# Working through substitutions in an antibody against a Shewanella McjB-domain protein

The starting design is an antibody Fv modelled against a Shewanella protein containing the C-terminal domain of the microcin J25-processing protein McjB. Structures and outcomes alike are computed, not measured: each effect on binding is a judgment of a modelled interface.

Target: MIFSKRVRAVFQNDRAKIDLPFFSGFPKNSCRGASIFLGYLLNARFPDSMIELIHGSNRYKNEHHYWLEVDGYIFDITADQFDQFSSPIYASLANPLQTYFSVIERSCVTKSYMGYALEETLKSDILRNLNVLLSSCKMPF

Starting design: VH: QVQLVQSGAEVKKPGASVKVSCKAFGYTFTYYDIHWVRQAPGQGLEWVGWIYPGDGETNYAQKFQGRVTMTRDTSISTAYMELSRLRSDDTAVYYCARDMKFHDAFAIWGQGTMVTVSS VL: DIQMTQSPSSVSASVGDRVTIACRASESIENDANWYQQRPGKAPQLLIYAASYLASGVPSRFSGSGSGTDFTLTINSLQPEDFATYYCQQDDTEPFTFGGGTKLEIK

Folding the sequences together gives this model.
């Protein structure tokens, strides 16, 4: 999926211009914000898709992780923060995260975006900036 | 039934332009990219570019930049590819294809439009 | 641009044979390889996407494997309708590129 790869590239290469918590260290510790904003952008582009934010937990390590499920496909653009993964996950029918995390919550991405703890004007400014950055970030020929 | 139906064959002289149409049936036209792929006689497949009908965004292979224009008319679910300054080596069958929503694999193809460029 | 090198360029086989077609990418494309069948005078048809997933309606005798740079299409127990040209394609990085094709002929 080229669109989600463009979003990952913007998050990685322009992270200093994105006013999201923890993004200076992207992809580390950025999974919730990255997943929520990716999911919101995907919802705008594909309004007929069912997009859920997935909250997973590894109880033995007290670790938490967030990713998306979009029409049954797994998206995790911060998966490579973990040593077991060499790259992000884009539109995978397989869920390799299930060997490490148990799902403890699912919510639709629009609800998760509304509940994300930033002021509404800041969230709107971030989306506007992301759309500008995405328009100038095209894959080379 | 999901399908793409293309305009008929064209014969052009060098230096002319051609505009091929691709009408979509059986799905929401604005939700999927339309790609254009060409095949010269006896040759392999070559990607030309894509258009996203939802907002009209396009991306073209560098080889075609400056000569190709892709447009769409959402009111009739139709995509277009126009190739200008035609050369004899532009002679090919031109296909439109729809991708999968989350993969750029071409799941649905039009029947193809033969464009012949000869002096 | 990512080059897709396909081999062999042609293969001659009999109904019931098992055939394997190879495709190599010039740099890693992860699992972003697709396979198409094209019968003479017809548009290509998608067989395999994401290296190993069958497209809708494709018979189970077709399978795909590989990751990174090396990919294979396997056809188990060839049928008369399988004699066609096969193309690999990468969708990792634009421009999306195709292999040169493998013509599968009846022996």
């Amino acid at each position: 999926m080229i669109f989600s790869k463009r979003v990952r590239a913007v998050f990685q290469n322009d992270r200093a211009k994105i006013d999201l918590p923890f993004f200076s260290g992207f992809p580390k510790n950025s999974c919730r914000g990255a997943s929520i904003f990716l999911g919101y952008l995907l919802n705008a582009r594909f309004p007929d898709s069912m997009i859920e934010l997935i909250h997973g937990s590894n109880r033995y390590k007290n670790e938490h992780h967030y990713w998306l499920e979009v029409d049954g496909y797994i998206f995790d653009i911060t998966a490579d923060q973990f040593d077991q993964f060499s790259s992000p996950i884009y539109a995978s029918l397989a869920n390799p995260l299930q060997t490490y995390f148990s799902v403890i919550e699912r919510s639709c991405v629009t609800k998760s975006y509304m509940g994300y703890a930033l002021e509404e004007t800041l969230k709107s400014d971030i989306l506007r900036n992301l759309n500008v950055l995405l328009s100038s970030c095209k894959m080379p020929f | 039934q999901v399908q793409l139906v293309q305009s008929g064959a064209e014969v052009k002289k060098p230096g002319a332009s051609v505009k091929v149409s691709c009408k979509a049936f059986g799905y929401t036209f604005t939700y999927y990219d339309i790609h254009w792929v060409r095949q010269a006689p006896g040759q392999g497949l070559e990607w030309v570019g894509w258009i996203y009908p939802g907002d009209g965004e396009t991306n073209y292979a560098q080889k075609f930049q400056g000569r190709v224009t892709m447009t769409r008319d959402t009111s009739i679910s139709t995509a277009y590819m126009e190739l200008s300054r035609l050369r004899s080596d532009d002679t090919a069958v031109y296909y439109c294809a729809r991708d999968m929503k989350f993969h750029d694999a071409f799941a649905i193809w039009g029947q193809g439009t033969m464009v012949t460029v000869s002096s | 641009d990512i080059q897709m090198t396909q081999s062999p360029s042609s293969v001659s086989a009999s109904v019931g044979d098992r055939v394997t077609i190879a495709c190599r990418a010039s740099e890693s494309i992860e699992n972003d390889a697709n396979w198409y069948q094209q019968r003479p005078g017809k548009a290509p048809q998608l067989l395999i996407y994401a290296a190993s997933y069958l497209a809708s309606g494709v018979p189970s005798r077709f399978s795909g494997s590989g990751s990174g740079t090396d990919f294979t299409l396997t056809i188990n127990s060839l049928q008369p309708e399988d004699f066609a040209t096969y193309y690999c394609q990468q969708d990792d990085t634009e421009p999306f590129t195709f292999g040169g094709g493998t013509k599968l002929e009846i022996k």

Numbering runs sequentially along each chain, without a standard antibody scheme.

In CDR-H3, heavy-chain F102 sits among target M1, F46, V70, Y73 and F75, while heavy-chain K101 pairs with target D48 and D71. Heavy-chain D33, Y52 and E57 reach the target's helical R45 and R6. Light-chain D32 and D92 form salt bridges with target K5. This design is the first template, the running best against which a trial is compared.

## Trial 1

Problem: How should the variant with D to L at heavy-chain position 104 rank against the template in binding the target?

Solution: It is predicted to be about level. In CDR-H3, the aspartate only grazes target I2, whereas leucine packs against M1 and I2. However, the pose shifts and heavy-chain D33 loses its salt bridge to target R45, so gains and losses may cancel. The template stays.

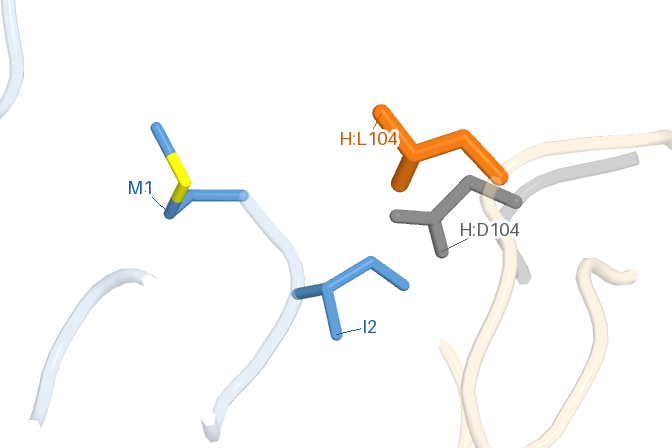
Heavy-chain D to L at position 104 beside target M1 and I2, with the old side chain gray, the new one orange and target residues blue. Each close-up shows one of several predicted models, with close polar atoms joined by dashes; a bond that most other predictions lack is treated as absent in the text.

## Trial 2

Problem: Do T to N at heavy-chain position 58 and F to L at heavy-chain position 102 together compromise binding?

Solution: They do not; they strengthen predicted binding. In CDR-H2, position 58 loses its backbone hydrogen bond to target K138. Leucine at 102 keeps the backbone hydrogen bond to target M1 and still nestles against F46, V70, Y73 and F75, a patch suited to a nonpolar side chain. It gives up packing against target M1, but heavy-chain D104 now rests on M1 and I2, and heavy-chain W50 on I2. Neither substitution can be credited alone, and both enter the template.

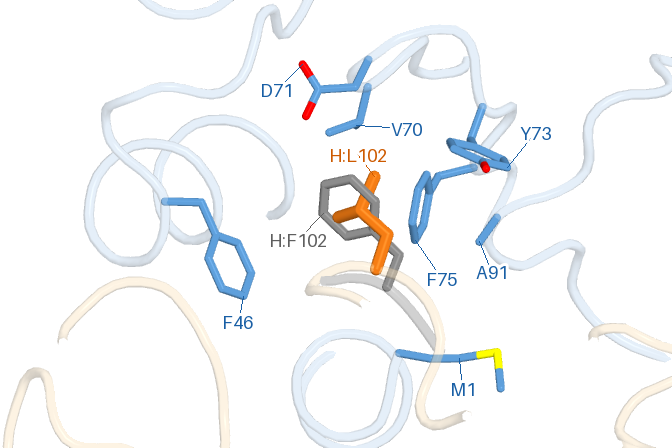
Heavy-chain F to L at position 102 among target M1, F46, V70, Y73 and F75.

## Trial 3

Problem: Determine whether Y to F at heavy-chain position 52 retains, exceeds or falls short of the template's binding.

Solution: It is predicted to exceed it. Removing the hydroxyl costs this CDR-H2 residue a hydrogen bond to the backbone of target R45, but the ring now lies against both R45 and F46. Heavy-chain D55 also gains a salt bridge to target R45. These gains plausibly outweigh the lost bond. The substitution is carried forward.

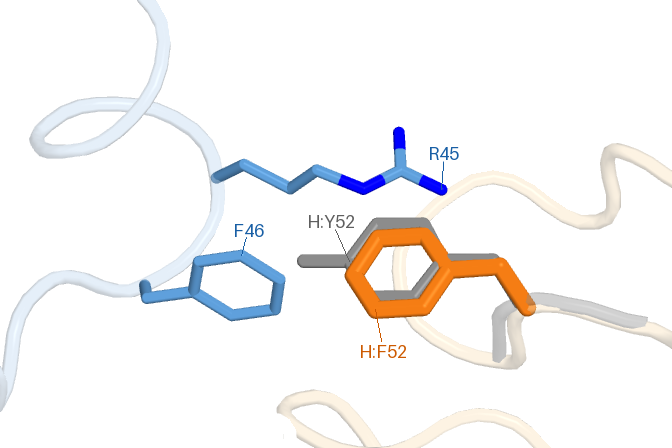
Heavy-chain Y to F at position 52 beside target R45 and F46.

## Trial 4

Problem: Evaluate the effect on affinity of K to Y at heavy-chain position 101.

Solution: Predicted affinity decreases sharply. Lysine lies along target F46, hydrogen-bonds to S49 and forms salt bridges with D48 and D71. Tyrosine still touches target F46 and hydrogen-bonds to S49 and D71, but the salt bridges vanish and the pose shifts. Neutral hydrogen bonds appear to be a poor replacement for a positive charge between acidic residues. The template keeps lysine.

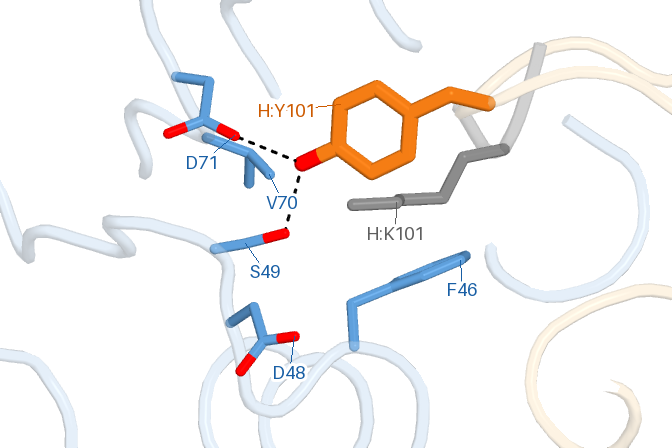
Heavy-chain K to Y at position 101 with target F46, D48, S49 and D71.

## Trial 5

Problem: Imagine a binder that differs from the template only by Y to N at light-chain position 49. How does its affinity compare?

Solution: Its computed affinity is lower. This framework tyrosine hydrogen-bonds to target Y73, while asparagine makes no lasting contact, probably because it is too short. Light-chain Y53 also loses its hydrogen bond to the backbone of target L93. The substitution is dropped.

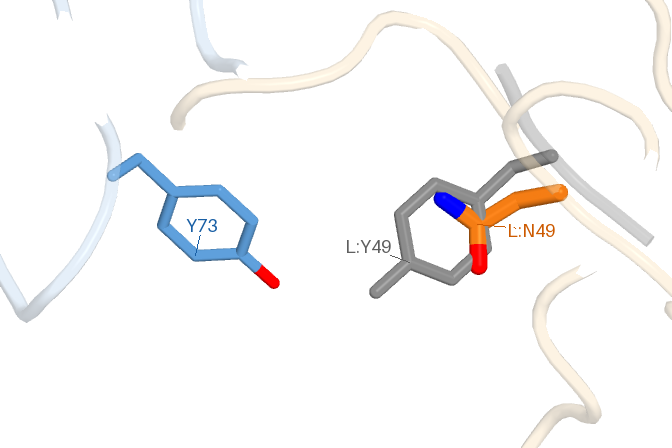
Light-chain Y to N at position 49 near target Y73.

## Trial 6

Problem: How should the variant with N to Y at heavy-chain position 59 and K to L at heavy-chain position 101 rank against the template?

Solution: Its predicted binding ranks far below. In the template, heavy-chain N59 merely brushes target M139, while heavy-chain K101 engages target D48 and D71. The variant has no reliable pose, so its contacts cannot be read. The lost charge is a likely cause, though this pair cannot establish that. Neither substitution is kept.

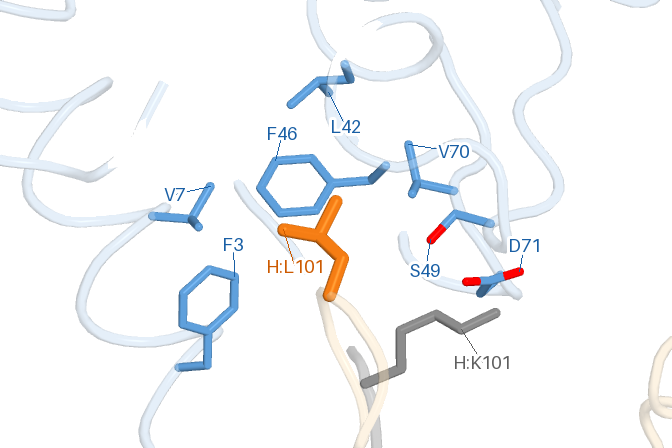
Heavy-chain K to L at position 101 with target F46, S49, V70 and D71.

## Trial 7

Problem: Do Y to N at heavy-chain position 31 and L to Y at heavy-chain position 102 compromise binding?

Solution: Yes, predicted binding is compromised. Position 31, in CDR-H1, trades packing against target P47 and D48 for a hydrogen bond to D48. Tyrosine at 102 keeps the hydrophobic contacts and adds hydrogen bonds to target S49 and D71, while heavy-chain D55 loses its salt bridge to target R45. The new hydroxyl may intrude on the partners of heavy-chain K101, but either substitution could be responsible. The template stays.

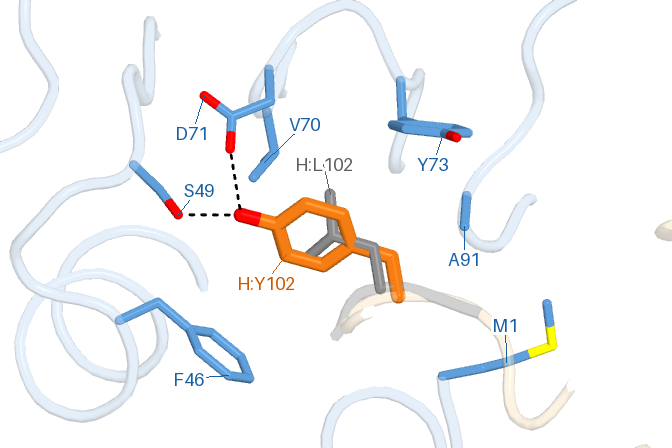
Heavy-chain L to Y at position 102 among target F46, S49, V70, D71 and Y73.

## Trial 8

Problem: Determine whether K to M at heavy-chain position 101, with D to Q at light-chain position 91, retains, exceeds or falls short of the template's binding.

Solution: It is predicted to fall far short. Methionine resembles lysine in shape but cannot form its salt bridges to target D48 and D71. Light-chain D91, in CDR-L3, only skims target M1 and K5 in the template. No dependable pose emerges, and the missing positive charge is again suspected without being isolated. Both substitutions are discarded.

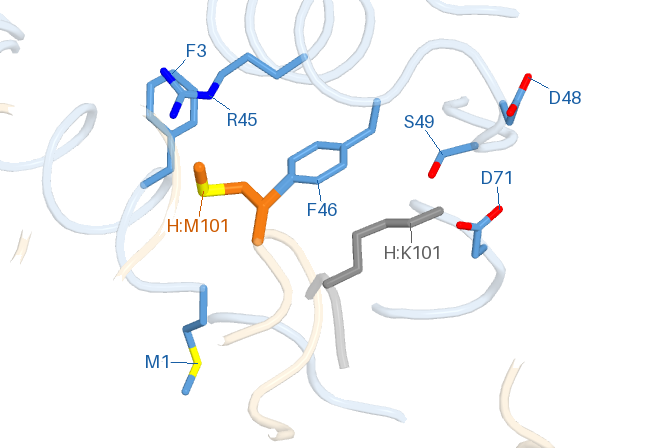
Heavy-chain K to M at position 101 with target F46, D48, S49 and D71.

## Trial 9

Problem: Evaluate the effect on affinity of Y to I at heavy-chain position 31.

Solution: There is no discernible effect on predicted affinity. Tyrosine rests against target loop residues P47 and D48, whereas isoleucine makes only glancing contact from R45 to D48. The aromatic packing here therefore seems dispensable. The template keeps tyrosine.

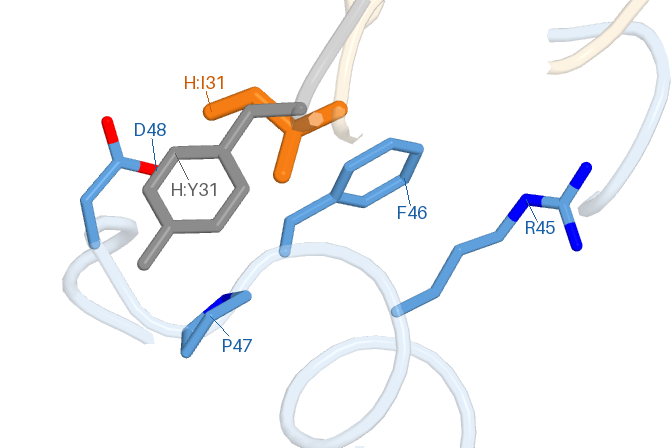
Heavy-chain Y to I at position 31 beside target R45, F46, P47 and D48.

## Trial 10

Problem: Imagine the template with Y to K at heavy-chain position 31 and D to M at heavy-chain position 104. How does its affinity compare?

Solution: Its modelled affinity is much lower. In the template, heavy-chain Y31 meets target P47 and D48, and heavy-chain D104 packs against target M1 and I2 and hydrogen-bonds to their backbone. The variant cannot be placed reliably, so contacts do not explain the result. Each position tolerates a different substitution in an earlier trial, which leaves open whether lysine, methionine or their combination is at fault. Neither is kept.

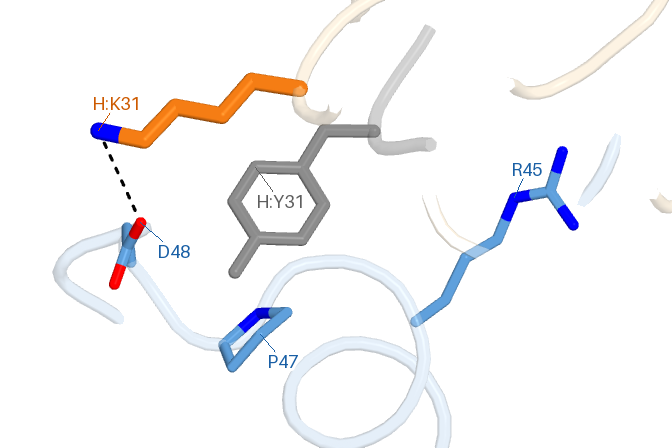
Heavy-chain Y to K at position 31 with target R45, P47 and D48.

## Trial 11

Problem: How should the variant with Y to I at light-chain position 49 rank against the template?

Solution: It ranks far below in predicted binding. Isoleucine loses the hydrogen bond to target Y73 and finds no stable contact of its own, and heavy-chain L102 loses its packing against target F46. Since polar and nonpolar replacements both do worse, tyrosine's reach or ring shape may be what matters. Tyrosine stays.

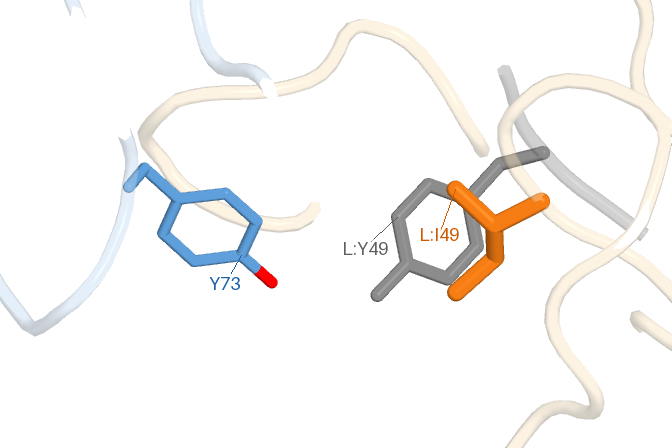
Light-chain Y to I at position 49 near target Y73.

## Trial 12

Problem: Does D to E at heavy-chain position 55 compromise binding?

Solution: No, binding is predicted to remain intact. Either acid at this CDR-H2 position forms a salt bridge with target R45, whose flexible side chain presumably accommodates the extra length. The template keeps aspartate.

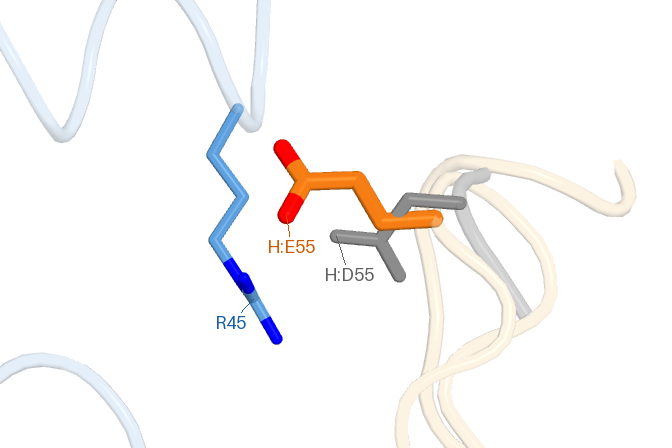
Heavy-chain D to E at position 55 beside target R45.

## Trial 13

Problem: Determine whether K to L at heavy-chain position 101, by itself, retains, exceeds or falls short of the template's binding.

Solution: Its computed binding falls far short. Leucine cannot reproduce lysine's salt bridges to target D48 and D71 or its hydrogen bond to S49, and no trustworthy pose results. This substitution alone thus suffices for a loss like that in trial 6. Every uncharged replacement tried here accompanies a large drop, suggesting that the charge anchors the interface. Lysine stays.

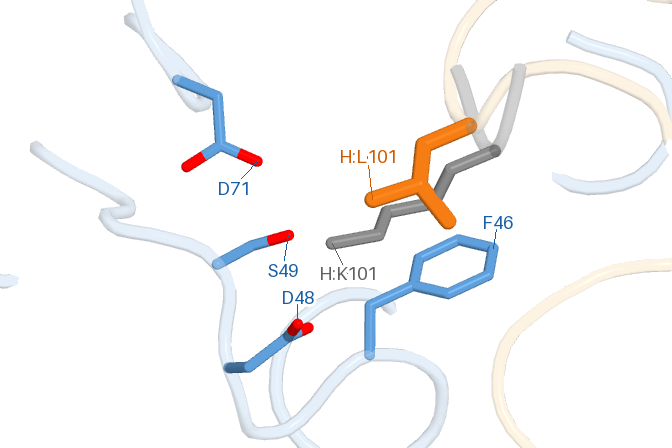
Heavy-chain K to L at position 101, laid onto the template's pose, with target F46, D48, S49 and D71.

## Trial 14

Problem: Evaluate the effect on affinity of D to E at light-chain position 32 together with F to Y at light-chain position 96.

Solution: No discernible effect is predicted. Glutamate in CDR-L1 preserves the salt bridge to target K5. In CDR-L3, position 96 exchanges packing against target I2 for a hydrogen bond to the backbone of M1. Light-chain E94 also bonds to that backbone, while heavy-chain L102 and D104 lose their bonds to it. The trade appears even, and the template is unchanged.

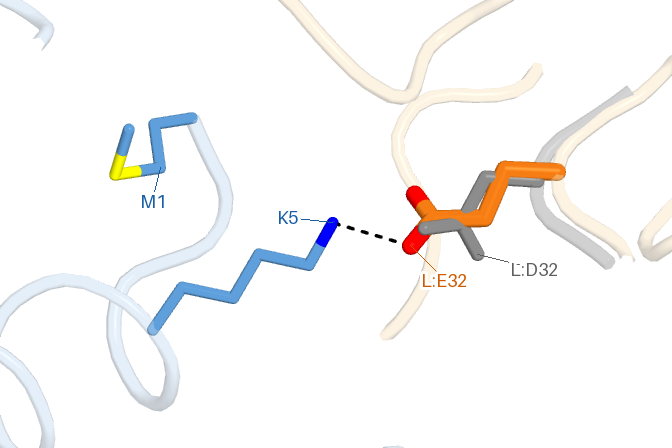
Light-chain D to E at position 32 beside target M1 and K5.

## Trial 15

Problem: Imagine a binder that differs from the template only by N to L at heavy-chain position 59. How does its affinity compare?

Solution: Its expected affinity is comparable. Asparagine lightly touches target M139, and leucine is similarly marginal beside K138 and P140. Heavy-chain D104 loses its hydrogen bonds to the backbone of target M1 and I2 without evident cost, so they seem inessential. The template keeps asparagine.

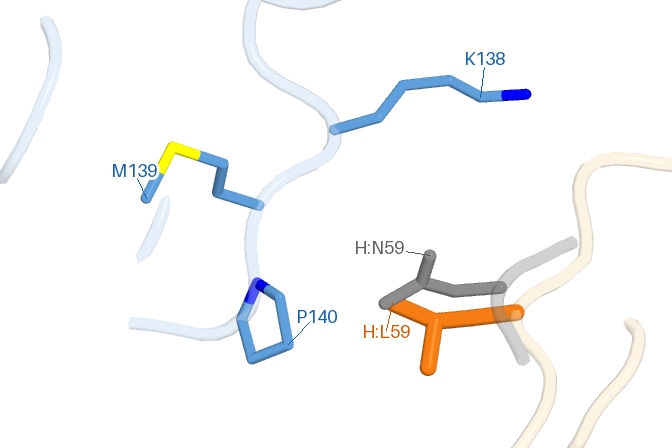
Heavy-chain N to L at position 59 near target K138, M139 and P140.

## Trial 16

Problem: How should the variant with H to R at heavy-chain position 103 rank against the template?

Solution: It ranks above in predicted binding. Arginine in CDR-H3 keeps histidine's packing against target Y73 and A91 and its hydrogen bond to the A91 backbone, and also reaches M1. Light-chain D32 and D91 now pack against target M1 too, so enclosing that residue may explain the gain. Light-chain Y49 loses its hydrogen bond to target Y73 but lies against L93, suggesting that its value goes beyond that bond. The substitution is carried forward.

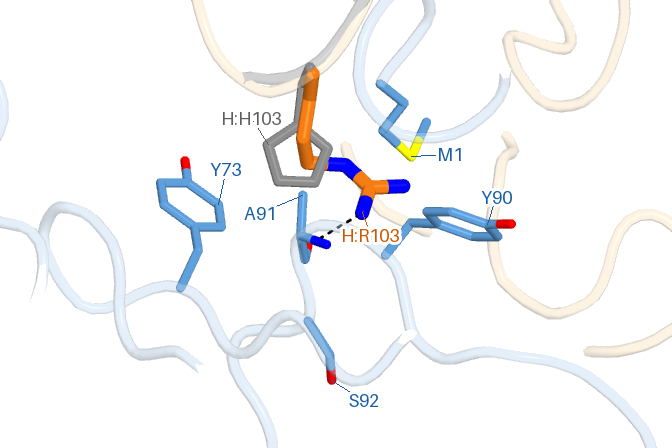
Heavy-chain H to R at position 103 with target M1, Y73 and A91.

## The final design and what the target wants

The best design carries four heavy-chain substitutions: Y to F at position 52, T to N at position 58, F to L at position 102 and H to R at position 103. Its predicted binding is far better than that of the starting design, and its interface is modelled with confidence.

Final design: VH: QVQLVQSGAEVKKPGASVKVSCKAFGYTFTYYDIHWVRQAPGQGLEWVGWIFPGDGENNYAQKFQGRVTMTRDTSISTAYMELSRLRSDDTAVYYCARDMKLRDAFAIWGQGTMVTVSS VL: DIQMTQSPSSVSASVGDRVTIACRASESIENDANWYQQRPGKAPQLLIYAASYLASGVPSRFSGSGSGTDFTLTINSLQPEDFATYYCQQDDTEPFTFGGGTKLEIK

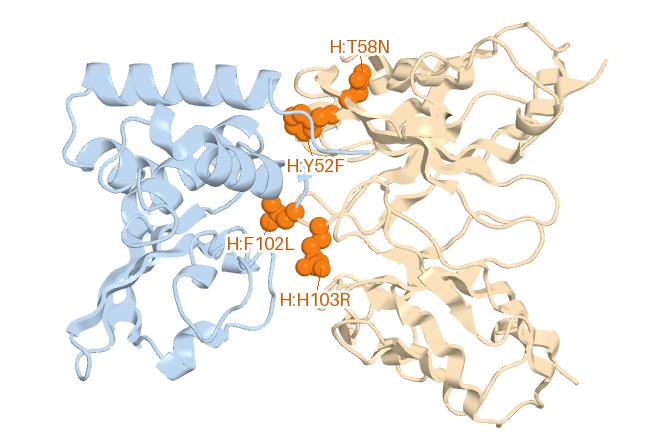
The whole final complex, with the target pale blue, the binder pale orange and side chains that differ from the start as orange spheres.

The predictions favor an interface centered on CDR-H3. Heavy-chain position 101 calls for lysine to meet target D48 and D71. Heavy-chain position 102 suits a nonpolar side chain against target F46, V70, Y73 and F75, although leucine's benefit is seen only alongside asparagine at position 58. At heavy-chain position 103, arginine is favored over histidine, spanning target M1, Y73 and A91.

Around that center, the predictions favor phenylalanine at heavy-chain position 52, against target R45 and F46, and tyrosine at light-chain position 49. Either acid serves at heavy-chain position 55, facing target R45, and apparently at light-chain position 32 as well.

They argue against removing the charge at heavy-chain position 101 or shrinking light-chain Y49. Aliphatic side chains introduced singly at heavy-chain positions 31, 59 and 104 bring no predicted gain, and extra hydrogen bonds at a substituted position do not by themselves signal a better design.